Minibinder variants against a glutathione peroxidase

The target was a glutathione peroxidase from Sphingomonadales.

Target sequence: MSSPQTIADFKAKKPNGEVIDLAEKAGKVLLVVNTASKCGFTPQHDGLEALWKKYGERGFEVLAFPCNQFGGQEPGTADEIESFCKVNFGLSFPLMAKIDVNGTGADPLYEWLKKEAPGVLGTKAIKWNFTKFLIGRDGKVVRRYASTDKPESIAKDIEALL

Starting minibinder sequence: MTLVERIAREYRERPELIGDYIAELYEASGGDLDEFKRLMRESPLAQYAPAMVAAVAAARAGNFEANPEFAEMSPAEVVRDVAR

Predicted complex (target, then binder):
């Protein structure tokens, strides 16, 4: 019998290549989001920043993973993406390394997220930029949100987990 | 009542059907992306117009690396699926 999996079982990379052991986030409420700086949903960066500023002192974090798989809207190198986001959005939450979220090269964290919280009709694949996964303090996936669910609308669910 | 007005009323009642409403607006555009964008902007769904136009453009260009199932979908089906 295998041990239960939580987000603490995974690693993520920062743009500079530094590996973050997600066990270090144990006990926090996390929002995991695949992002794109050139997407029509780009104003959602402001909403994610607002959630971070509102809840960050209460054990909440945003983990944003740039991804170029949907419309080619995140084509830059890790350094270019980080510079663009800092200059244009003033983001203060961690921006992670660019990854794939679908297909054979998909990051293991995203394979796990998709398995734990499939989409509305049971399809697991990430549908577009700014798909979100909410993680409870126990490290388990609570809910998946579509690209059309604005970050502001997630605040009530975050409050319930804090 | 116009299509946009009907969708505005229905969206208030059944927001979970957002994909269906966007697909209806796309079909009403006759596949013209400028008309699609205009109809979206006149509806309560205006904020989603840039992303939906980009999804249609990606599907038309054959950019199916991440979503190979889009190759078998009409553009109306693509926007419906992306929005859900």
């Amino acid at each position: 019998m295998s041990s239960p999996q939580t987000i603490a079982d995974f690693k993520a990379k920062k743009p500079n290549g530094e590996v973050i052991d997600l066990a270090e986030k144990a006990g926090k409420v996390l929002l995991v989001v695949n992002t794109a700086s050139k997407c029509g949903f780009t104003p959602q960066h402001d909403g994610l920043e607002a959630l971070w500023k509102k809840y960050g002192e209460r054990g909440f974090e945003v983990l944003a993973f740039p991804c170029n798989q949907f419309g080619g809207q995140e084509p830059g190198t890790a350094d270019e993406i980080e510079s663009f986001c800092k200059v244009n959005f003033g983001l203060s939450f961690p921006l992670m390394a660019k990854i794939d979220v679908n297909g054979t090269g998909a990051d293991p964290l995203y394979e796990w997220l998709k398995k734990e919280a499939p989409g509305v009709l049971g399809t697991k694949a990430i549908k577009w930029n700014f798909t979100k996964f909410l993680i409870g303090r126990d490290g388990k996936v609570v809910r998946r949100y579509a690209s059309t669910d604005k970050p502001e609308s997630i605040a009530k669910d975050i409050e319930a987990l804090l | 009542m116009t299509l946009v007005e009907r969708i505005a009323r229905e969206y208030r009642e059944r927001p979970e059907l957002i994909g269906d409403y966007i697909a209806e607006l796309y079909e009403a555009s006759g596949g013209d992306l400028d008309e699609f964008k205009r109809l979206m902007r006149e509806s309560p769904l205006a904020q989603y117009a840039p992303a939906m136009v980009a999804a249609v453009a990606a599907a038309r260009a054959g950019n199916f690396e991440a979503n190979p199932e889009f190759a078998e979908m009409s553009p109306a089906e693509v926007v419906r699926d992306v929005a859900r």

All structures and effects on binding described here were computed, not measured.

The first candidate carried R84L at the binder's last residue, where arginine rested against target L121. The variant's predicted engagement with the target remained about steady. Leucine only grazed target V120 and A146, suggesting that the L121 contact mattered little. The starting design remained the running best.

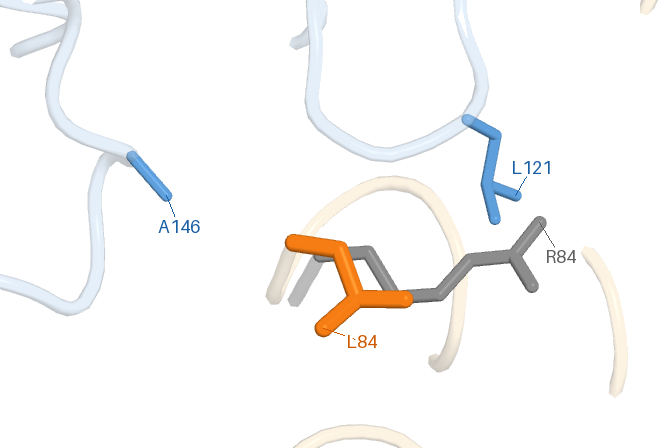
R84L beside target L121 and A146, with the old side chain gray, the new one orange and target residues blue. Here and below, any dashes link polar atoms that lie close in one sampled model; the text follows the consensus of the predictions, so the two can differ.

The second candidate combined Y48F, N67I and S74D. Binder Y48 touched target F41 and T148 and hydrogen-bonded to the T148 backbone; binder N67 touched target F70 and bonded to the I126 backbone; S74 had no stable partner. Grafting these onto the running best loosened its predicted grip. No reliable bound arrangement emerged, so blaming the removed hydrogen-bonding groups would be conjecture.

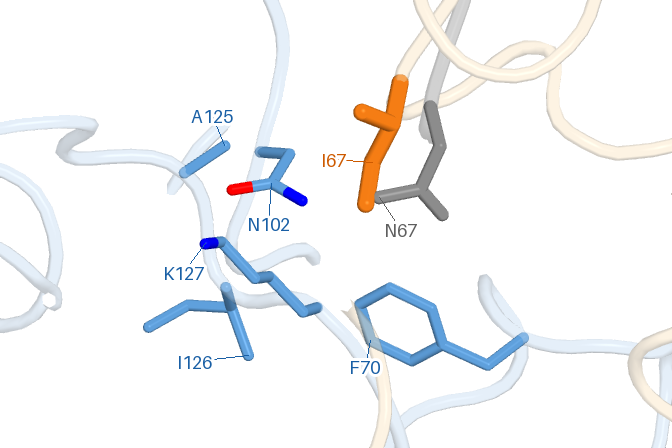
N67I with target F70, I126 and their neighbors.

The third candidate paired A54E and A55V in helix 4, where A54 brushed target Q73 and W128, and A55 lay against W128. With the running best as the baseline, the pair greatly raised predicted affinity and was carried forward. E54 hydrogen-bonded to target Q73 and the G40 backbone, while V55 kept the W128 contact. Binder A51, M52 and A58 gained contacts with target G40, F41 and W128 respectively, and binder P50 drew back from G40. Polar anchoring and fuller coverage of the tryptophan may both have seated the helix better.

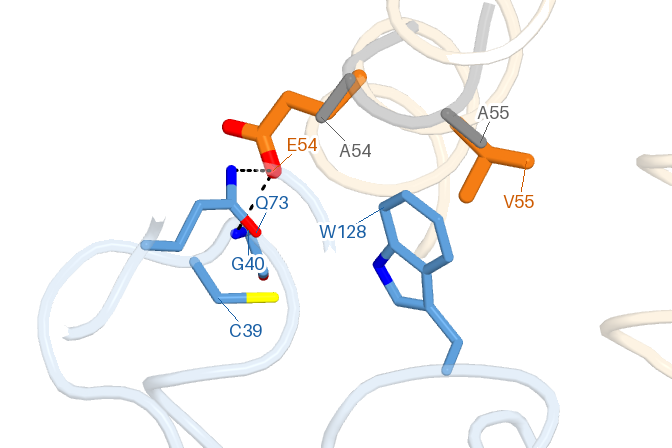
A54E and A55V with target C39, G40, Q73 and W128.

Next came Q47Y, at a helix 4 glutamine lying against target K150. As a result of this mutation, computed affinity increased, and Y47 joined the running best. Tyrosine met the same lysine, perhaps offering its long hydrocarbon stem a broader surface.

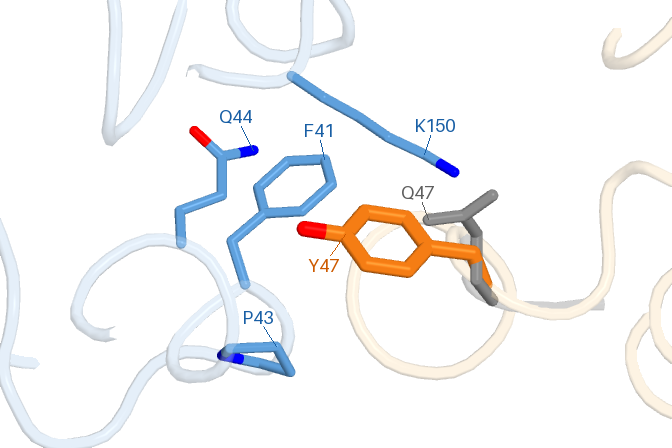
Q47Y with target F41, P43, Q44 and K150.

Y48L replaced the neighboring tyrosine, which touched target F41 and T148 and bonded to the latter's backbone. The variant's modelled engagement faded. Leucine touched both residues without the hydrogen bond, and binder I18 lost contact with T148. Binder Y47 picked up a bond to that backbone, apparently too little compensation.

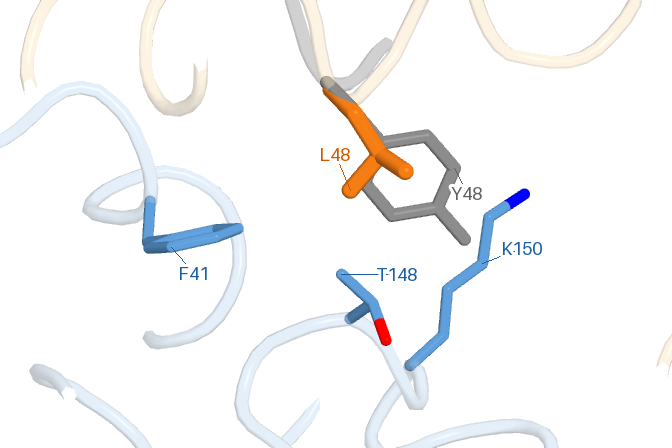
Y48L with target F41, T148 and K150.

E54D shortened the side chain that bonded to target G40 and Q73. Grafting it onto the running best left the predicted grip essentially unchanged, so E54 stayed. Aspartate preserved both hydrogen bonds and nestled against Q73, which probably explained why the shorter reach was tolerated.

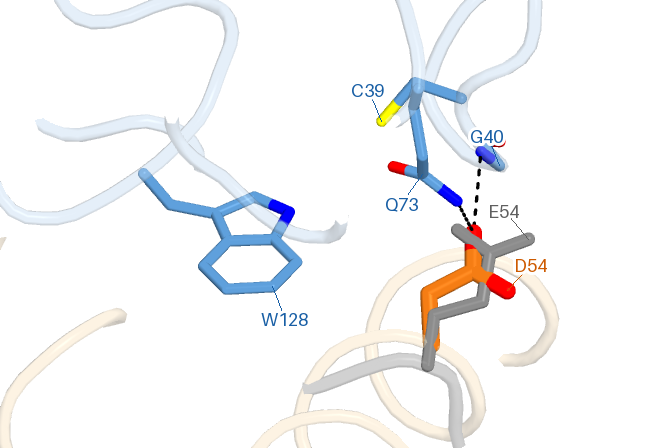
E54D with target C39, G40, Q73 and W128.

Another candidate joined I22E, at a helix 2 position without a lasting contact, to N67L, at the loop asparagine that met target F70 and the I126 backbone. Relative to the running best, the pair lowered predicted affinity. E22 skimmed target T148, and L67 leaned on target F70 and K127. The I126 hydrogen bond disappeared, as did the backbone bond from binder A83 to target T148; either loss could have contributed.

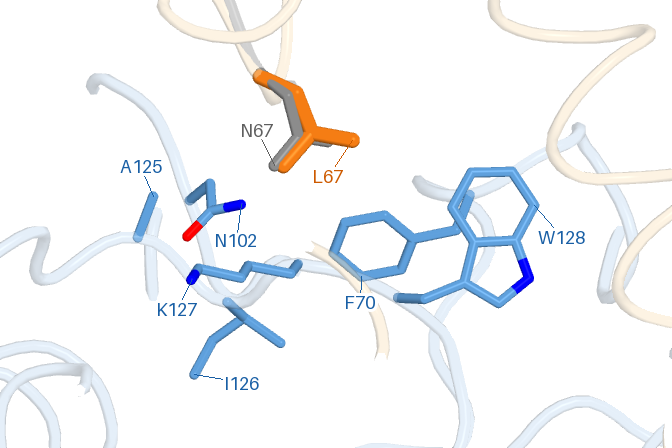
N67L with target F70, I126, K127 and nearby residues.

A83L enlarged a helix 6 alanine that sat against target T148 and bonded to it through the binder's backbone. As a result, computed affinity decreased sharply. Leucine still touched T148, but the bond was gone, and binder D81 traded packing against target K127 for a backbone hydrogen bond. The extra bulk probably displaced the helix end, which is one way a side chain can break a main-chain interaction.

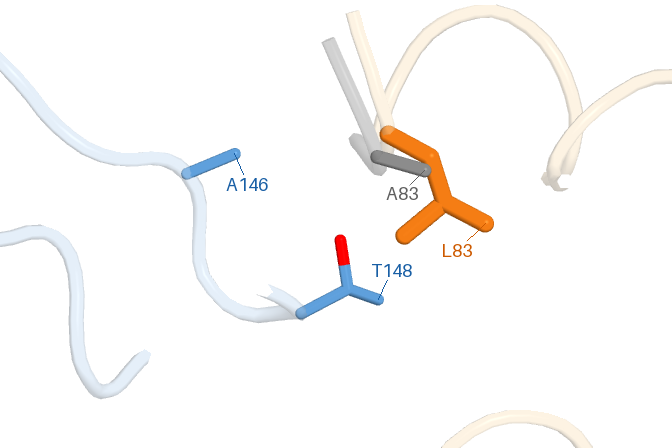
A83L with target A146 and T148.

P50N altered a helix 4 proline that only brushed target G40. Predicted engagement remained about level, and the running best kept P50. Asparagine made equally light contact, consistent with a position at the margin of the interface.

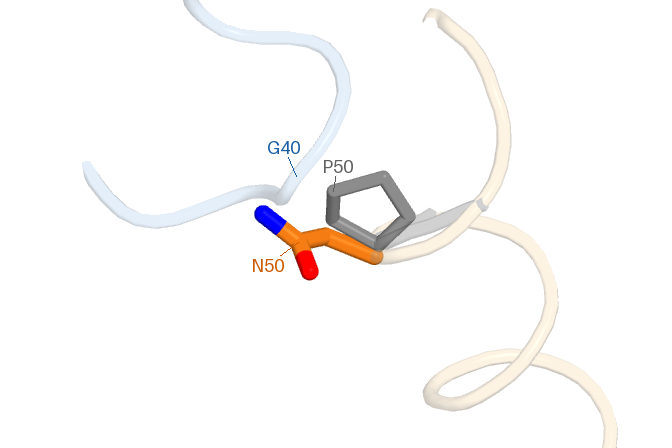
P50N with target G40.

The next candidate carried Y47F, A58G and A66G. Y47 rested on target K150 and A58 on target W128, while loop residue A66 touched target Q69 and F70 and bonded through its backbone to target N102. Adding the three loosened the modelled grip. F47 kept K150 and gained target P43, but both glycines lost their packing, although the N102 bond survived. The missing methyl groups or glycine's flexibility were plausible causes, though the mutations were not separated.

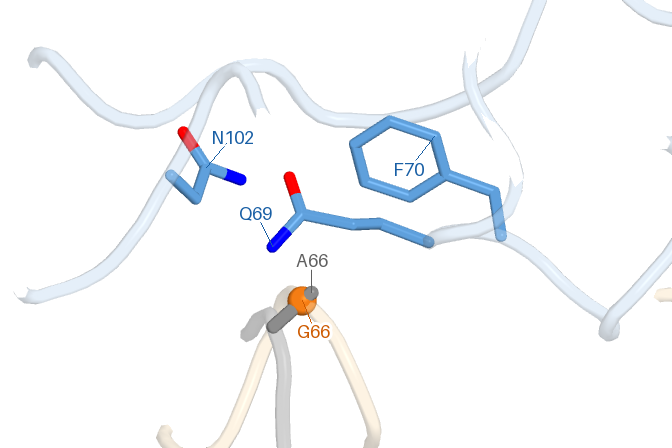
A66G with target Q69, F70 and N102.

I18H and E54M changed a helix 2 contact with target T148 and the glutamate bonded to target G40 and Q73. Against the running best, they lowered expected affinity. H18 added a hydrogen bond to T148, while binder A83 lost its own. M54 touched target C39 but made neither of glutamate's bonds, so a net loss of polar anchoring may have been responsible.

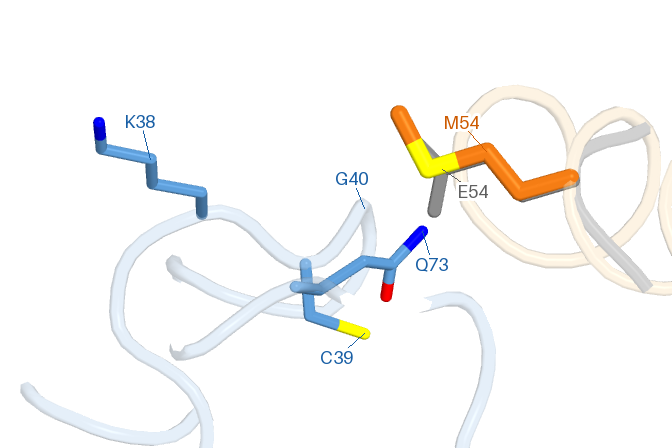
E54M with target K38, C39, G40 and Q73.

Y48F, V55A and A83L were then combined, changing two residues bonded to target T148 and the valine on target W128. Predicted affinity decreased steeply. The binder could not be placed with confidence, leaving no contacts to interpret, although A83L alone had already carried a large penalty.

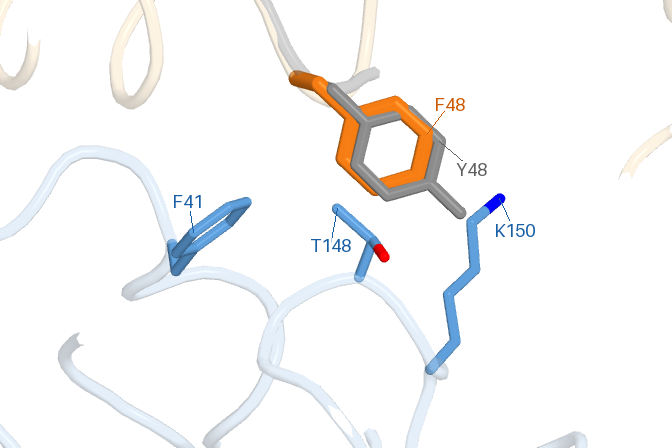
Y48F with target F41, T148 and K150.

Y47E, Y48F and E54N altered helix 4 where it met target K150, F41 and T148, and G40 and Q73, respectively. This variant's computed engagement weakened. E47 formed a salt bridge with K150, but F48, lacking a hydroxyl, packed without bonding to T148, and N54 made only glancing contacts. The new charge pair apparently could not offset the missing hydrogen bonds.

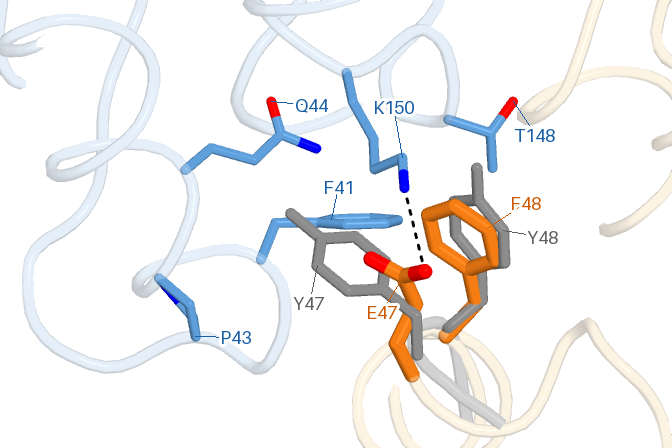
Y48F and Y47E with target F41, P43, Q44, T148 and K150.

A51G and V55A trimmed the helix 4 residues lying on target G40 and F41 and on target W128, respectively. Grafting them onto the running best greatly loosened its predicted grip. G51 scarcely reached the target, while A55 still touched W128. New contacts elsewhere, including binder F70 with target W128, seemingly could not replace close packing along this helix face, and glycine may also have destabilized the helix.

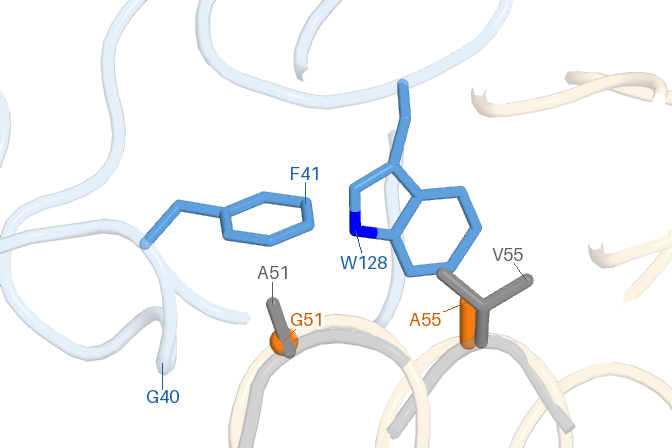
A51G and V55A with target G40, F41 and W128.

Another candidate combined A51P with E69H and F70H in helix 5. A51 lay on target G40 and F41, E69 grazed target A125 and K127, and binder F70 rested on K127. Compared with the running best, the trio raised predicted affinity, and all three were kept. P51 retained alanine's partners, H69 settled against target T123 and K127, and H70 largely withdrew from K127. Proline's compact ring or the new H69 contacts might have supplied the gain.

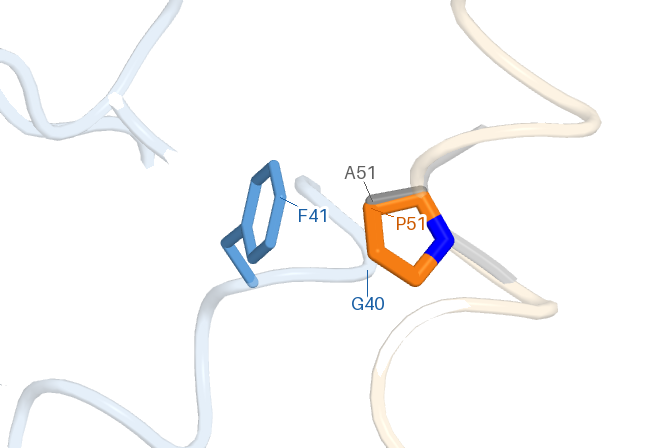
A51P with target G40 and F41.

E54T and H69D replaced the glutamate bonded to target G40 and Q73 and the histidine on target T123 and K127. As a result, modelled affinity decreased. Both new residues made only faint contact, and binder N67 lost its bond to the target I126 backbone. The cost could have arisen at either patch.

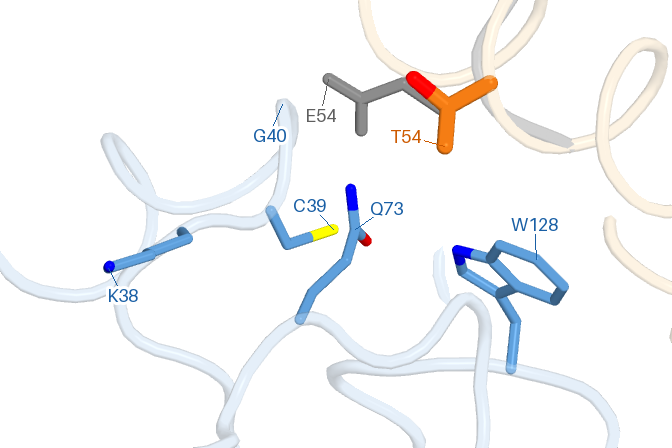
E54T with target K38, C39, G40, Q73 and W128.

E54Y changed only the glutamate bonded to target G40 and Q73. The variant's predicted engagement faded. Tyrosine lay against both residues but bonded to neither, suggesting that packing here was no substitute for hydrogen bonds.

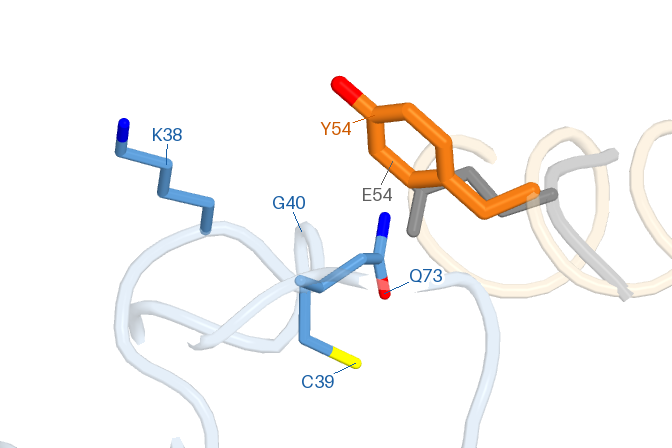
E54Y with target K38, C39, G40 and Q73.

P51V exchanged the proline resting on target G40 and F41. Placing it in the running best loosened the computed grip greatly. Valine kept both partners, but binder A58 lost target W128, and binder H69 and V82 lost target K127. Its branched side chain may have fitted this spot poorly and tilted the binder away from distant contacts.

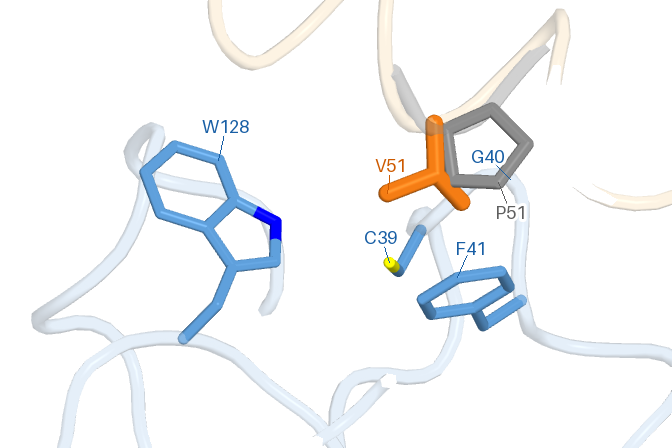
P51V with target C39, G40, F41 and W128.

The best design overall carried Q47Y, A51P, E54 and V55 in place of alanines, E69H and F70H. It was predicted to bind far better than the start, with a confidently modelled interface.

Final sequence: MTLVERIAREYRERPELIGDYIAELYEASGGDLDEFKRLMRESPLAYYAPPMVEVVAAARAGNFEANPHHAEMSPAEVVRDVAR

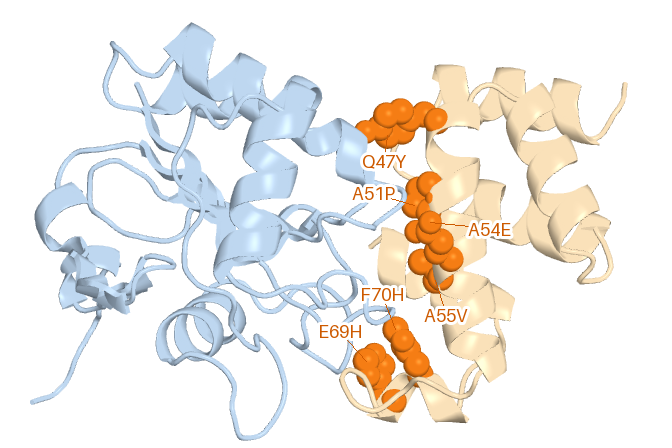
The final complex, with the target pale blue, the binder pale orange and side chains that differ from the start as orange spheres.

The predictions favored a binder anchored by helix 4. This meant tyrosine at 47 against target K150, tyrosine at 48 to cover target F41 and bond to the T148 backbone, and a compact proline or alanine at 51 against target G40 and F41. Glutamate or aspartate at 54 supplied bonds to target G40 and Q73, while valine at 55 and alanine at 58 covered target W128.

Around that helix, the favored design placed binder I18 and a small A83 at target T148, binder A66 at target Q69, F70 and N102, and binder N67 at the target I126 backbone. Binder H69, the acidic D81 and the hydrophobic V82 surrounded target K127. Positions 50 and 84 tolerated the mutations tried. The predictions disfavored leucine at 48 or 83, valine at 51, side chains at 54 that gave up its hydrogen bonds, and combinations that stripped contacting alanines to glycine or made position 67 hydrophobic.